Antibody substitutions against holo-[acyl-carrier-protein] synthase

The surface this binder covers is mostly helical, with arginines and lysines lying beside a patch of phenylalanines and isoleucines, and with contributions from a strand and a loop. It belongs to holo-[acyl-carrier-protein] synthase from Enterobacterales. The binder is an antibody Fv, numbered sequentially along each chain. All structures and outcomes here come from computation, so read them as plausible predictions that no experiment has checked.

Target sequence: MKIIGIGIDIIEVSRIKKIIMRFGERFAYKILTKYELNIYKKNNNKAKILAKYFTVKEAASKALGTGFTNGIFFNQIELSHYVTGQPKIKFYKKTLNFLKNIVFKYKVHVSLSDEKKYTCAIVIIETYKI

Starting design: VH: QVQLQESGPGLVKPSETLSLTCTVSGFSVSSYDVHWVRQAPGKGLEWLGVIQSKGKTNYNTPFTSRLTISVDTSKNQFSLKLSSVTAADTAVYYCAREDDFYLDHWGQGTLVTVSS VL: EIVLTQSPDFQSVTPKEKVTITCRASQSVSSFLHWYQQKPDQSPKLLIKHASQSVSGIPSRFSGSGSGTDFTLTINSLEAEDAATYYCQQGFSSLLTFGQGTKLEIK

Structure prediction before any mutation:
Amino acid sequence: MKIIGIGIDIIEVSRIKKIIMRFGERFAYKILTKYELNIYKKNNNKAKILAKYFTVKEAASKALGTGFTNGIFFNQIELSHYVTGQPKIKFYKKTLNFLKNIVFKYKVHVSLSDEKKYTCAIVIIETYKI
Amino acid sequence: QVQLQESGPGLVKPSETLSLTCTVSGFSVSSYDVHWVRQAPGKGLEWLGVIQSKGKTNYNTPFTSRLTISVDTSKNQFSLKLSSVTAADTAVYYCAREDDFYLDHWGQGTLVTVSS
Amino acid sequence: EIVLTQSPDFQSVTPKEKVTITCRASQSVSSFLHWYQQKPDQSPKLLIKHASQSVSGIPSRFSGSGSGTDFTLTINSLEAEDAATYYCQQGFSSLLTFGQGTKLEIK
């Protein structure tokens, strides 16, 4: 097993709240997958949950080593959970294609933590040697 | 064919109110956010504010007491009013349509000179 | 307020050369950084959106890169018509801001 990359991100929830106030739902529609958007719509704390999704996607882009370049974007990175409640990430479209072009098989690990004012995430991408 | 066109008086006296209209075509005023941006002669771009498609406004901090942005949906028009003008408000004024967090179409701009 | 600082303020360049313009944000704007070209006596024109995404009708010699706080606009083979002022703009705040501009002239 070889680590391809590690990404960490932290954001002040109030920054996300201000963006929601400016752009309304358009920001969420731009950065969330359909699956995430359905969860977001049902959540009472819009700013907190959107901050959670945002930081995970930022951390993932850093773990990929690309950031959001060459057509890679937030809505191609999806946060969900195993039946056990453990968080997991799935990649789509150009982000998936990028990763498949550099590794044969991969595994993604994600962990999140939040407080009243902040949310943070760490993402680790590893590959099999062969 | 998205178009935006600014219009209004080219000369405004100090302490008066600058009033401009942005007439749009090729899109519905109720569907897009429209921004006002100005550029003093020889200077860079300065964001003034925005009106959202639902009518909510947000203004740049230095202008919160003097700036009013509005929309008339029946006329496909946006309006800008800037009160208590000085020579420092002399600039080319642009309206621009926002799509997806960037300004994809800009008007031609109209020069407003504040002079006695 | 998020301040965008461009570099250089001015550059005199030779046709067919590669030109690089940078934009630094005072806080992270993620990928919500856009580039505009303004030719003399014209309105600004959208050039690059979301840091690196192409815009229909813009020549492929224009490209963008970066994320977070550091962004670059690249012109890979400068043409005479590229003499203009270039602005970056962030959209990751309740208030939009522009960089101070970078003026390119042809030698």

Binder residues are marked heavy or light, and unmarked residues are the target's. At the start, heavy D33 and heavy E98 form salt bridges with R22 and R26, and heavy D100 pairs with K30. Heavy F101, light F32 and light F92 meet the hydrophobic patch around F27. Each trial is compared with the working design, the best one so far.

1. Heavy Q52→L replaces a CDR-H2 glutamine that hydrogen bonds to the backbone of R22. I'd call it a predicted loser for binding the target. The model finds no reliable pose, so there are no new contacts to interpret. Leucine's side chain cannot hydrogen bond, which may explain the cost.

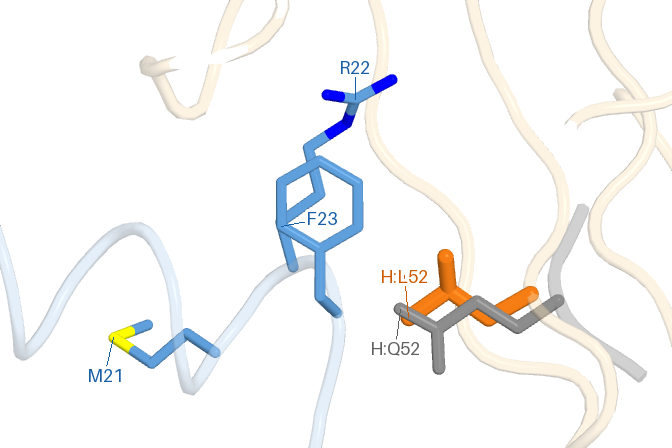
Heavy Q52→L near M21, R22 and F23, with the old side chain gray, the new one orange and target residues blue. Here and below, any dashes link polar atoms that lie close in one sampled model; the text goes by what most predictions agree on, which may be fewer bonds.

2. Light F32→I changes a CDR-L1 ring that rests against F27 and F74. As far as predicted binding goes, the substitution is strongly detrimental. The variant cannot be placed with confidence. Isoleucine is hydrophobic too, but it probably lacks the reach and flat face needed to span both target rings.

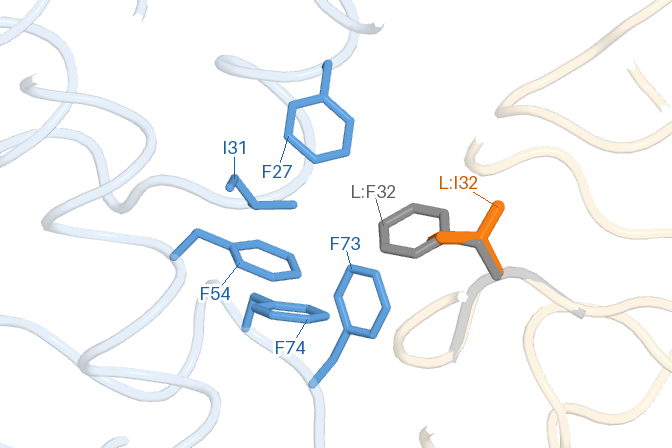
Light F32→I, laid onto the working design's pose, with F27, F54, F73 and F74.

3. Light S28→W alters a CDR-L1 serine whose contact is a backbone hydrogen bond with R15. Per the model, it probably impairs recognition of the target severely. No dependable pose emerges. A backbone bond could in principle survive a side-chain swap, so the likelier problem is that the bulky indole crowds the site or shifts the loop.

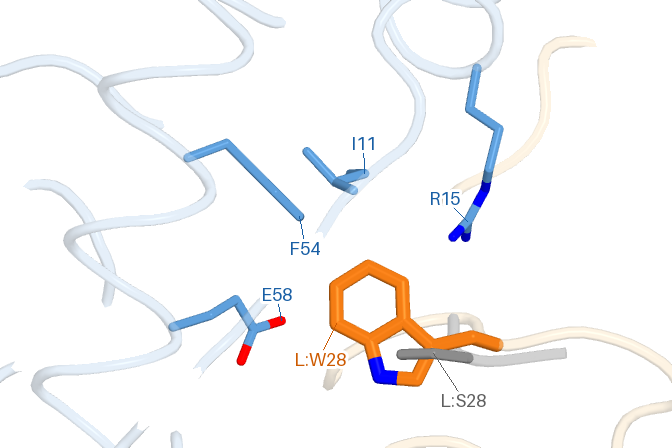
Light S28→W with I11, R15, F54 and E58.

4. Heavy Q52→R puts a long, positive side chain in place of the glutamine bonded to the R22 backbone. One would expect this variant to bind much more weakly than the working design. Its placement is uncertain, though arginine may be repelled by R22 and R26. Taken with leucine, it suggests that this position suits a neutral, polar group.

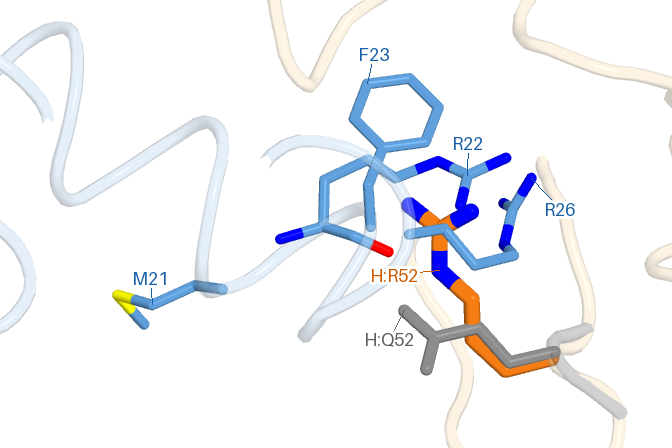
Heavy Q52→R, overlaid on the working design's pose, with M21, R22, F23 and R26.

5. Light S93→F enlarges a CDR-L3 serine that only grazes I19, R22 and F23. The computed result is weaker binding to the target, with no trustworthy pose. A residue that makes little contact does not necessarily have a pocket beside it, and there may be no room here for a ring.

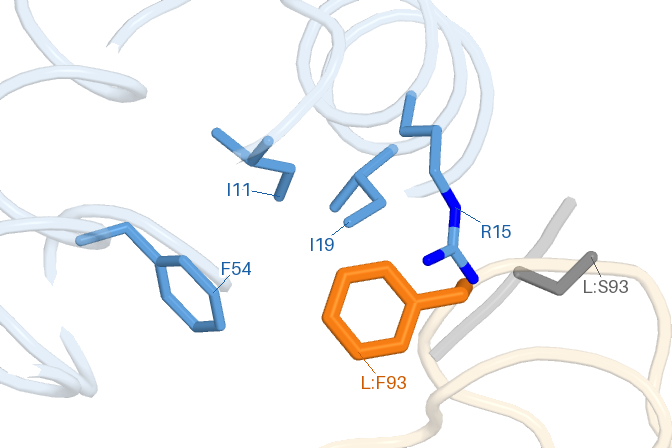
Light S93→F with I11, R15, I19 and F54.

6. Light S31→E adds a charge where a CDR-L1 serine lies against F68. On the prediction, I'd call it a loser by a wide margin. The model settles on no clear arrangement. Although the target offers many basic residues, this carboxylate would probably sit among aromatic rings, shedding water without gaining a charged partner.

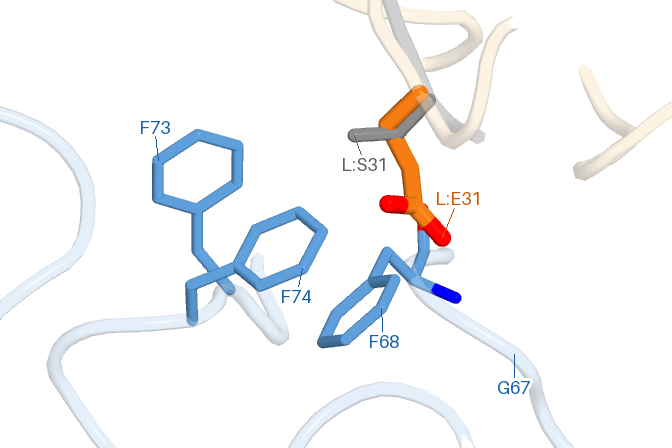
Light S31→E, superposed on the working design's pose, with G67, F68, F73 and F74.

7. Light S94→T adds a methyl group to a CDR-L3 serine in faint contact with K18 and R22. As far as binding the target goes, it is modelled as detrimental. The pose is too uncertain to supply an explanation. Branching close to the backbone might disturb the loop while offering nothing new to either basic residue.

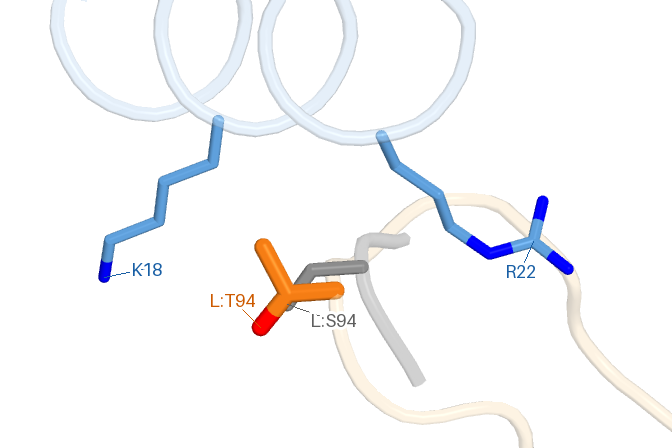
Light S94→T with K18 and R22.

8. Light S30→Y replaces a CDR-L1 serine that touches F54 and hydrogen bonds to E58. Per the model, it probably does great harm to recognition of the target. No reliable complex results. Tyrosine keeps a hydroxyl but carries it much farther from the backbone, plausibly too far to preserve the bond to E58.

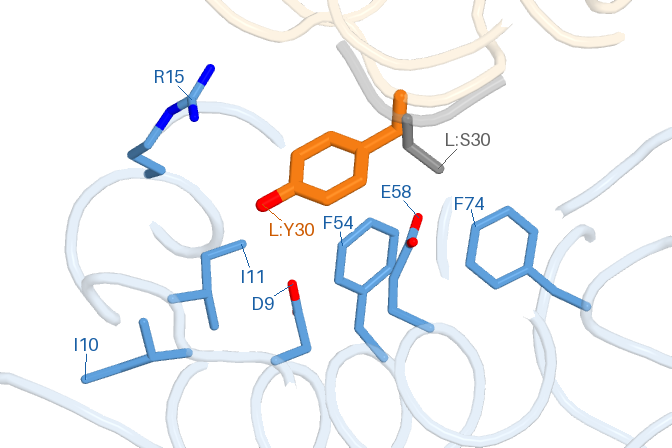
Light S30→Y with I11, R15, F54, E58 and F74.

9. Heavy F101→Y adds a hydroxyl to the CDR-H3 ring nestled against F23, F27 and K30. One would expect the variant to bind far more weakly than the working design. The model cannot position it securely. If the ring tip sits in a snug, nonpolar space, an extra oxygen would be hard both to fit and to bury.

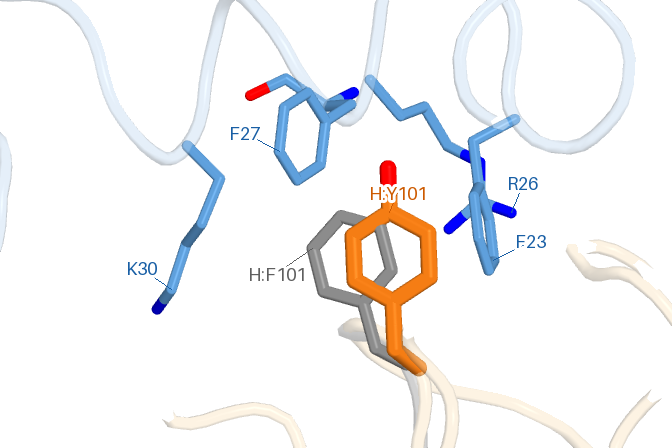
Heavy F101→Y, laid onto the working design's pose, with F23, R26, F27 and K30.

10. Light S94→E puts an acid in place of the serine that brushes K18 and R22. The computed result is tighter binding, and the substitution enters the working design, until now unchanged from the start. Light E94 lies against K18. Glutamate has reach and negative charge that threonine lacks, and both probably suit these basic neighbours, although no salt bridge is seen.

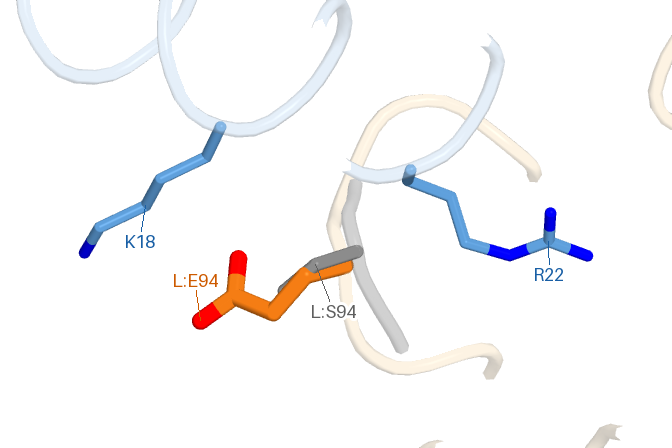
Light S94→E with K18 and R22.

11. Heavy F101→L trades the ring touching F23, F27 and K30 for a smaller aliphatic group. I'd call it a loser for predicted binding. Leucine keeps F23 and F27 but loses K30. Elsewhere, light F32 gains contact with F54, while light Q27 loses a hydrogen bond it makes to R15 in the working design. Leucine seems to fill the site only partly, perhaps letting the interface shift.

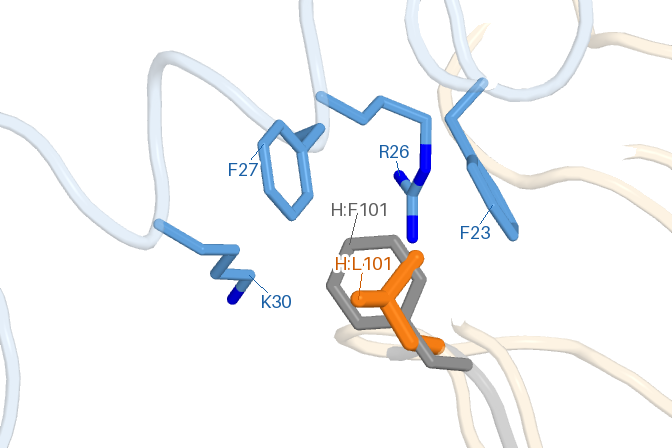
Heavy F101→L with F23, R26, F27 and K30.

12. Heavy V34→L lengthens a CDR-H1 residue that has no consistent contact with the target. As far as modelled binding goes, it is beneficial, and it joins light S94→E in the working design. Leucine makes no steady contact either, so the contacts do not explain the gain. One possibility is that altered internal packing supports its neighbours heavy D33 and heavy H35, which both engage R22.

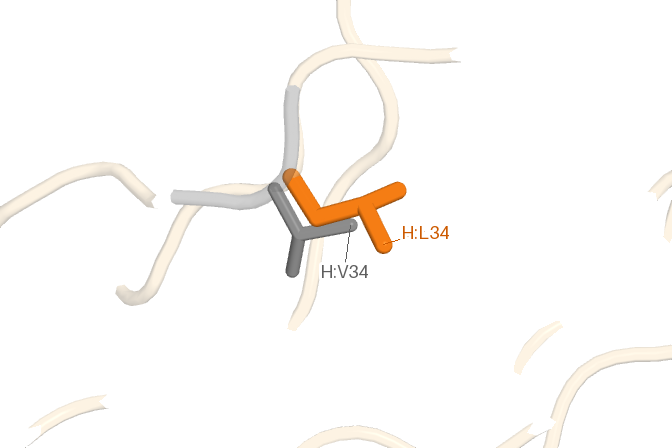
Heavy V34→L, with no target residue near enough to draw.

13. Light S30→Y is now made with light E94 and heavy L34 present, again replacing the serine that contacts F54 and bonds to E58. Per the model, it probably impairs recognition of the target. This time there is a pose to read: tyrosine lies against I11, F54 and E58, and light F32 also reaches F54, but the hydrogen bond to E58 is gone. The extra packing apparently does not make up for a small, well-placed hydroxyl.

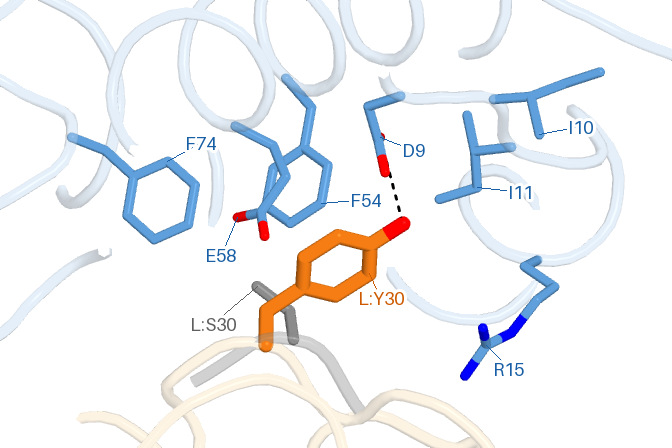
Light S30→Y with D9, I11, R15, F54 and E58.

14. Heavy F101→V puts a short, branched side chain where the ring meets F23, F27 and K30. One would expect much weaker binding than with the working design. No convincing pose is found. Valine is shorter than leucine and probably leaves more of this hydrophobic site empty.

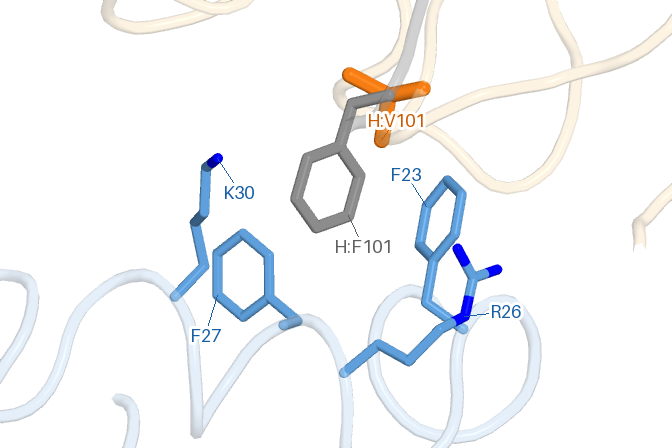
Heavy F101→V with F23, R26, F27 and K30.

15. Heavy N58→F replaces a CDR-H2 asparagine that scarcely reaches R22. The computed result is much tighter binding, and the substitution is carried into the working design. The new ring rests on R22, while heavy D100 loses its packing against K30 but keeps the salt bridge. An aromatic face suits arginine's long chain and flat, charged tip, so packing and perhaps a cation–π attraction could account for the gain.

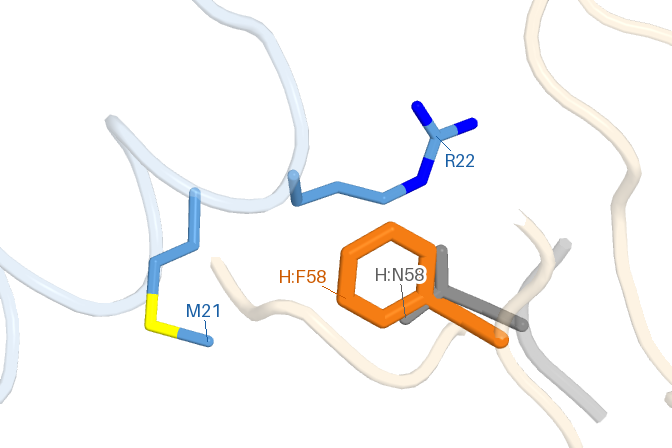
Heavy N58→F with M21 and R22.

16. Light Q53→L changes a CDR-L2 glutamine in marginal contact with F73. I'd call it neutral for predicted binding, and the working design keeps glutamine. Leucine makes no consistent target contact, suggesting that this position is too peripheral for added hydrophobicity to matter.

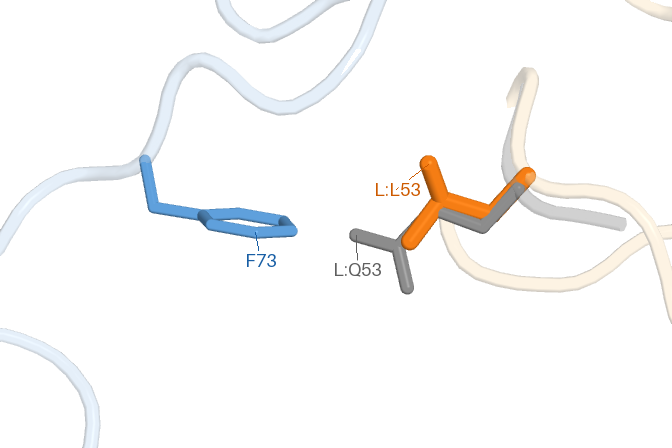
Light Q53→L with F73.

17. Heavy F101→W enlarges the ring, which in the current working design touches F23, R26, F27 and K30. As far as predicted binding goes, it is strongly detrimental. Tryptophan keeps F23, F27 and K30 but loses R26. Light S30 loses its packing on F54, and light F32 gains F54 while giving up K30. The larger ring probably pushes the interface out of register, consistent with a site closely fitted to phenylalanine.

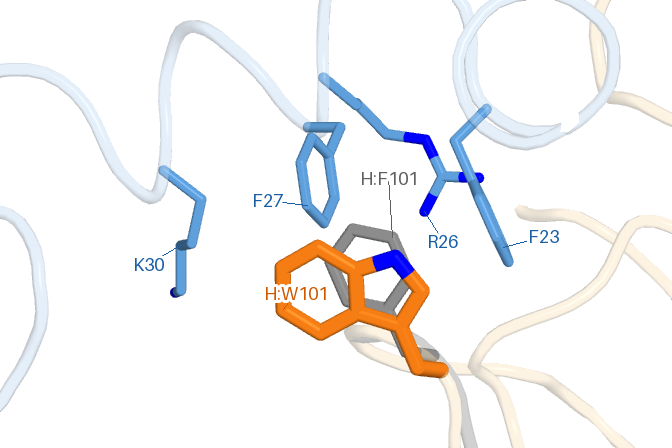
Heavy F101→W with F23, R26, F27 and K30.

The best design overall carries light S94→E, heavy V34→L and heavy N58→F. It is predicted to bind far better than the starting design, and its interface is modelled with confidence.

Final design: VH: QVQLQESGPGLVKPSETLSLTCTVSGFSVSSYDLHWVRQAPGKGLEWLGVIQSKGKTFYNTPFTSRLTISVDTSKNQFSLKLSSVTAADTAVYYCAREDDFYLDHWGQGTLVTVSS VL: EIVLTQSPDFQSVTPKEKVTITCRASQSVSSFLHWYQQKPDQSPKLLIKHASQSVSGIPSRFSGSGSGTDFTLTINSLEAEDAATYYCQQGFSELLTFGQGTKLEIK

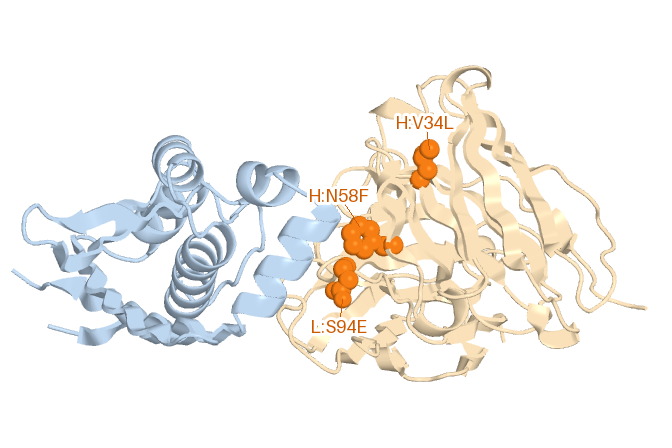
The final complex, with the target pale blue, the binder pale orange and the side chains that differ from the start as orange spheres.

The predictions favor a binder that surrounds R22 with complementary chemistry: acids at heavy D33 and heavy E98, which also pair with R26, hydrogen bonds from heavy H35 and heavy Q52, and packing from heavy V50 and the aromatic heavy F58. Further acids suit the target's lysines, with heavy D100 at K30 and light E94 at K18. On the hydrophobic patch, the favored design has phenylalanines at heavy F101, light F32 and light F92, while light Q27 and light S28 bond to R15 and light S30 bonds to E58. Several of these positions, including light F92 and the heavy-chain acids, are never varied, so their roles rest on modelled contacts alone. Behind the interface, heavy L34 is preferred to valine.

The predictions disfavor making heavy F101 smaller, larger or more polar, trading the light F32 ring for isoleucine, and replacing heavy Q52 with a hydrophobic or positive side chain. They also argue against large rings at light S28, light S30 and light S93, and against threonine in place of light S94. Added negative charge is favored where it faces basic residues, and disfavored at light S31, beside the target's aromatic loop.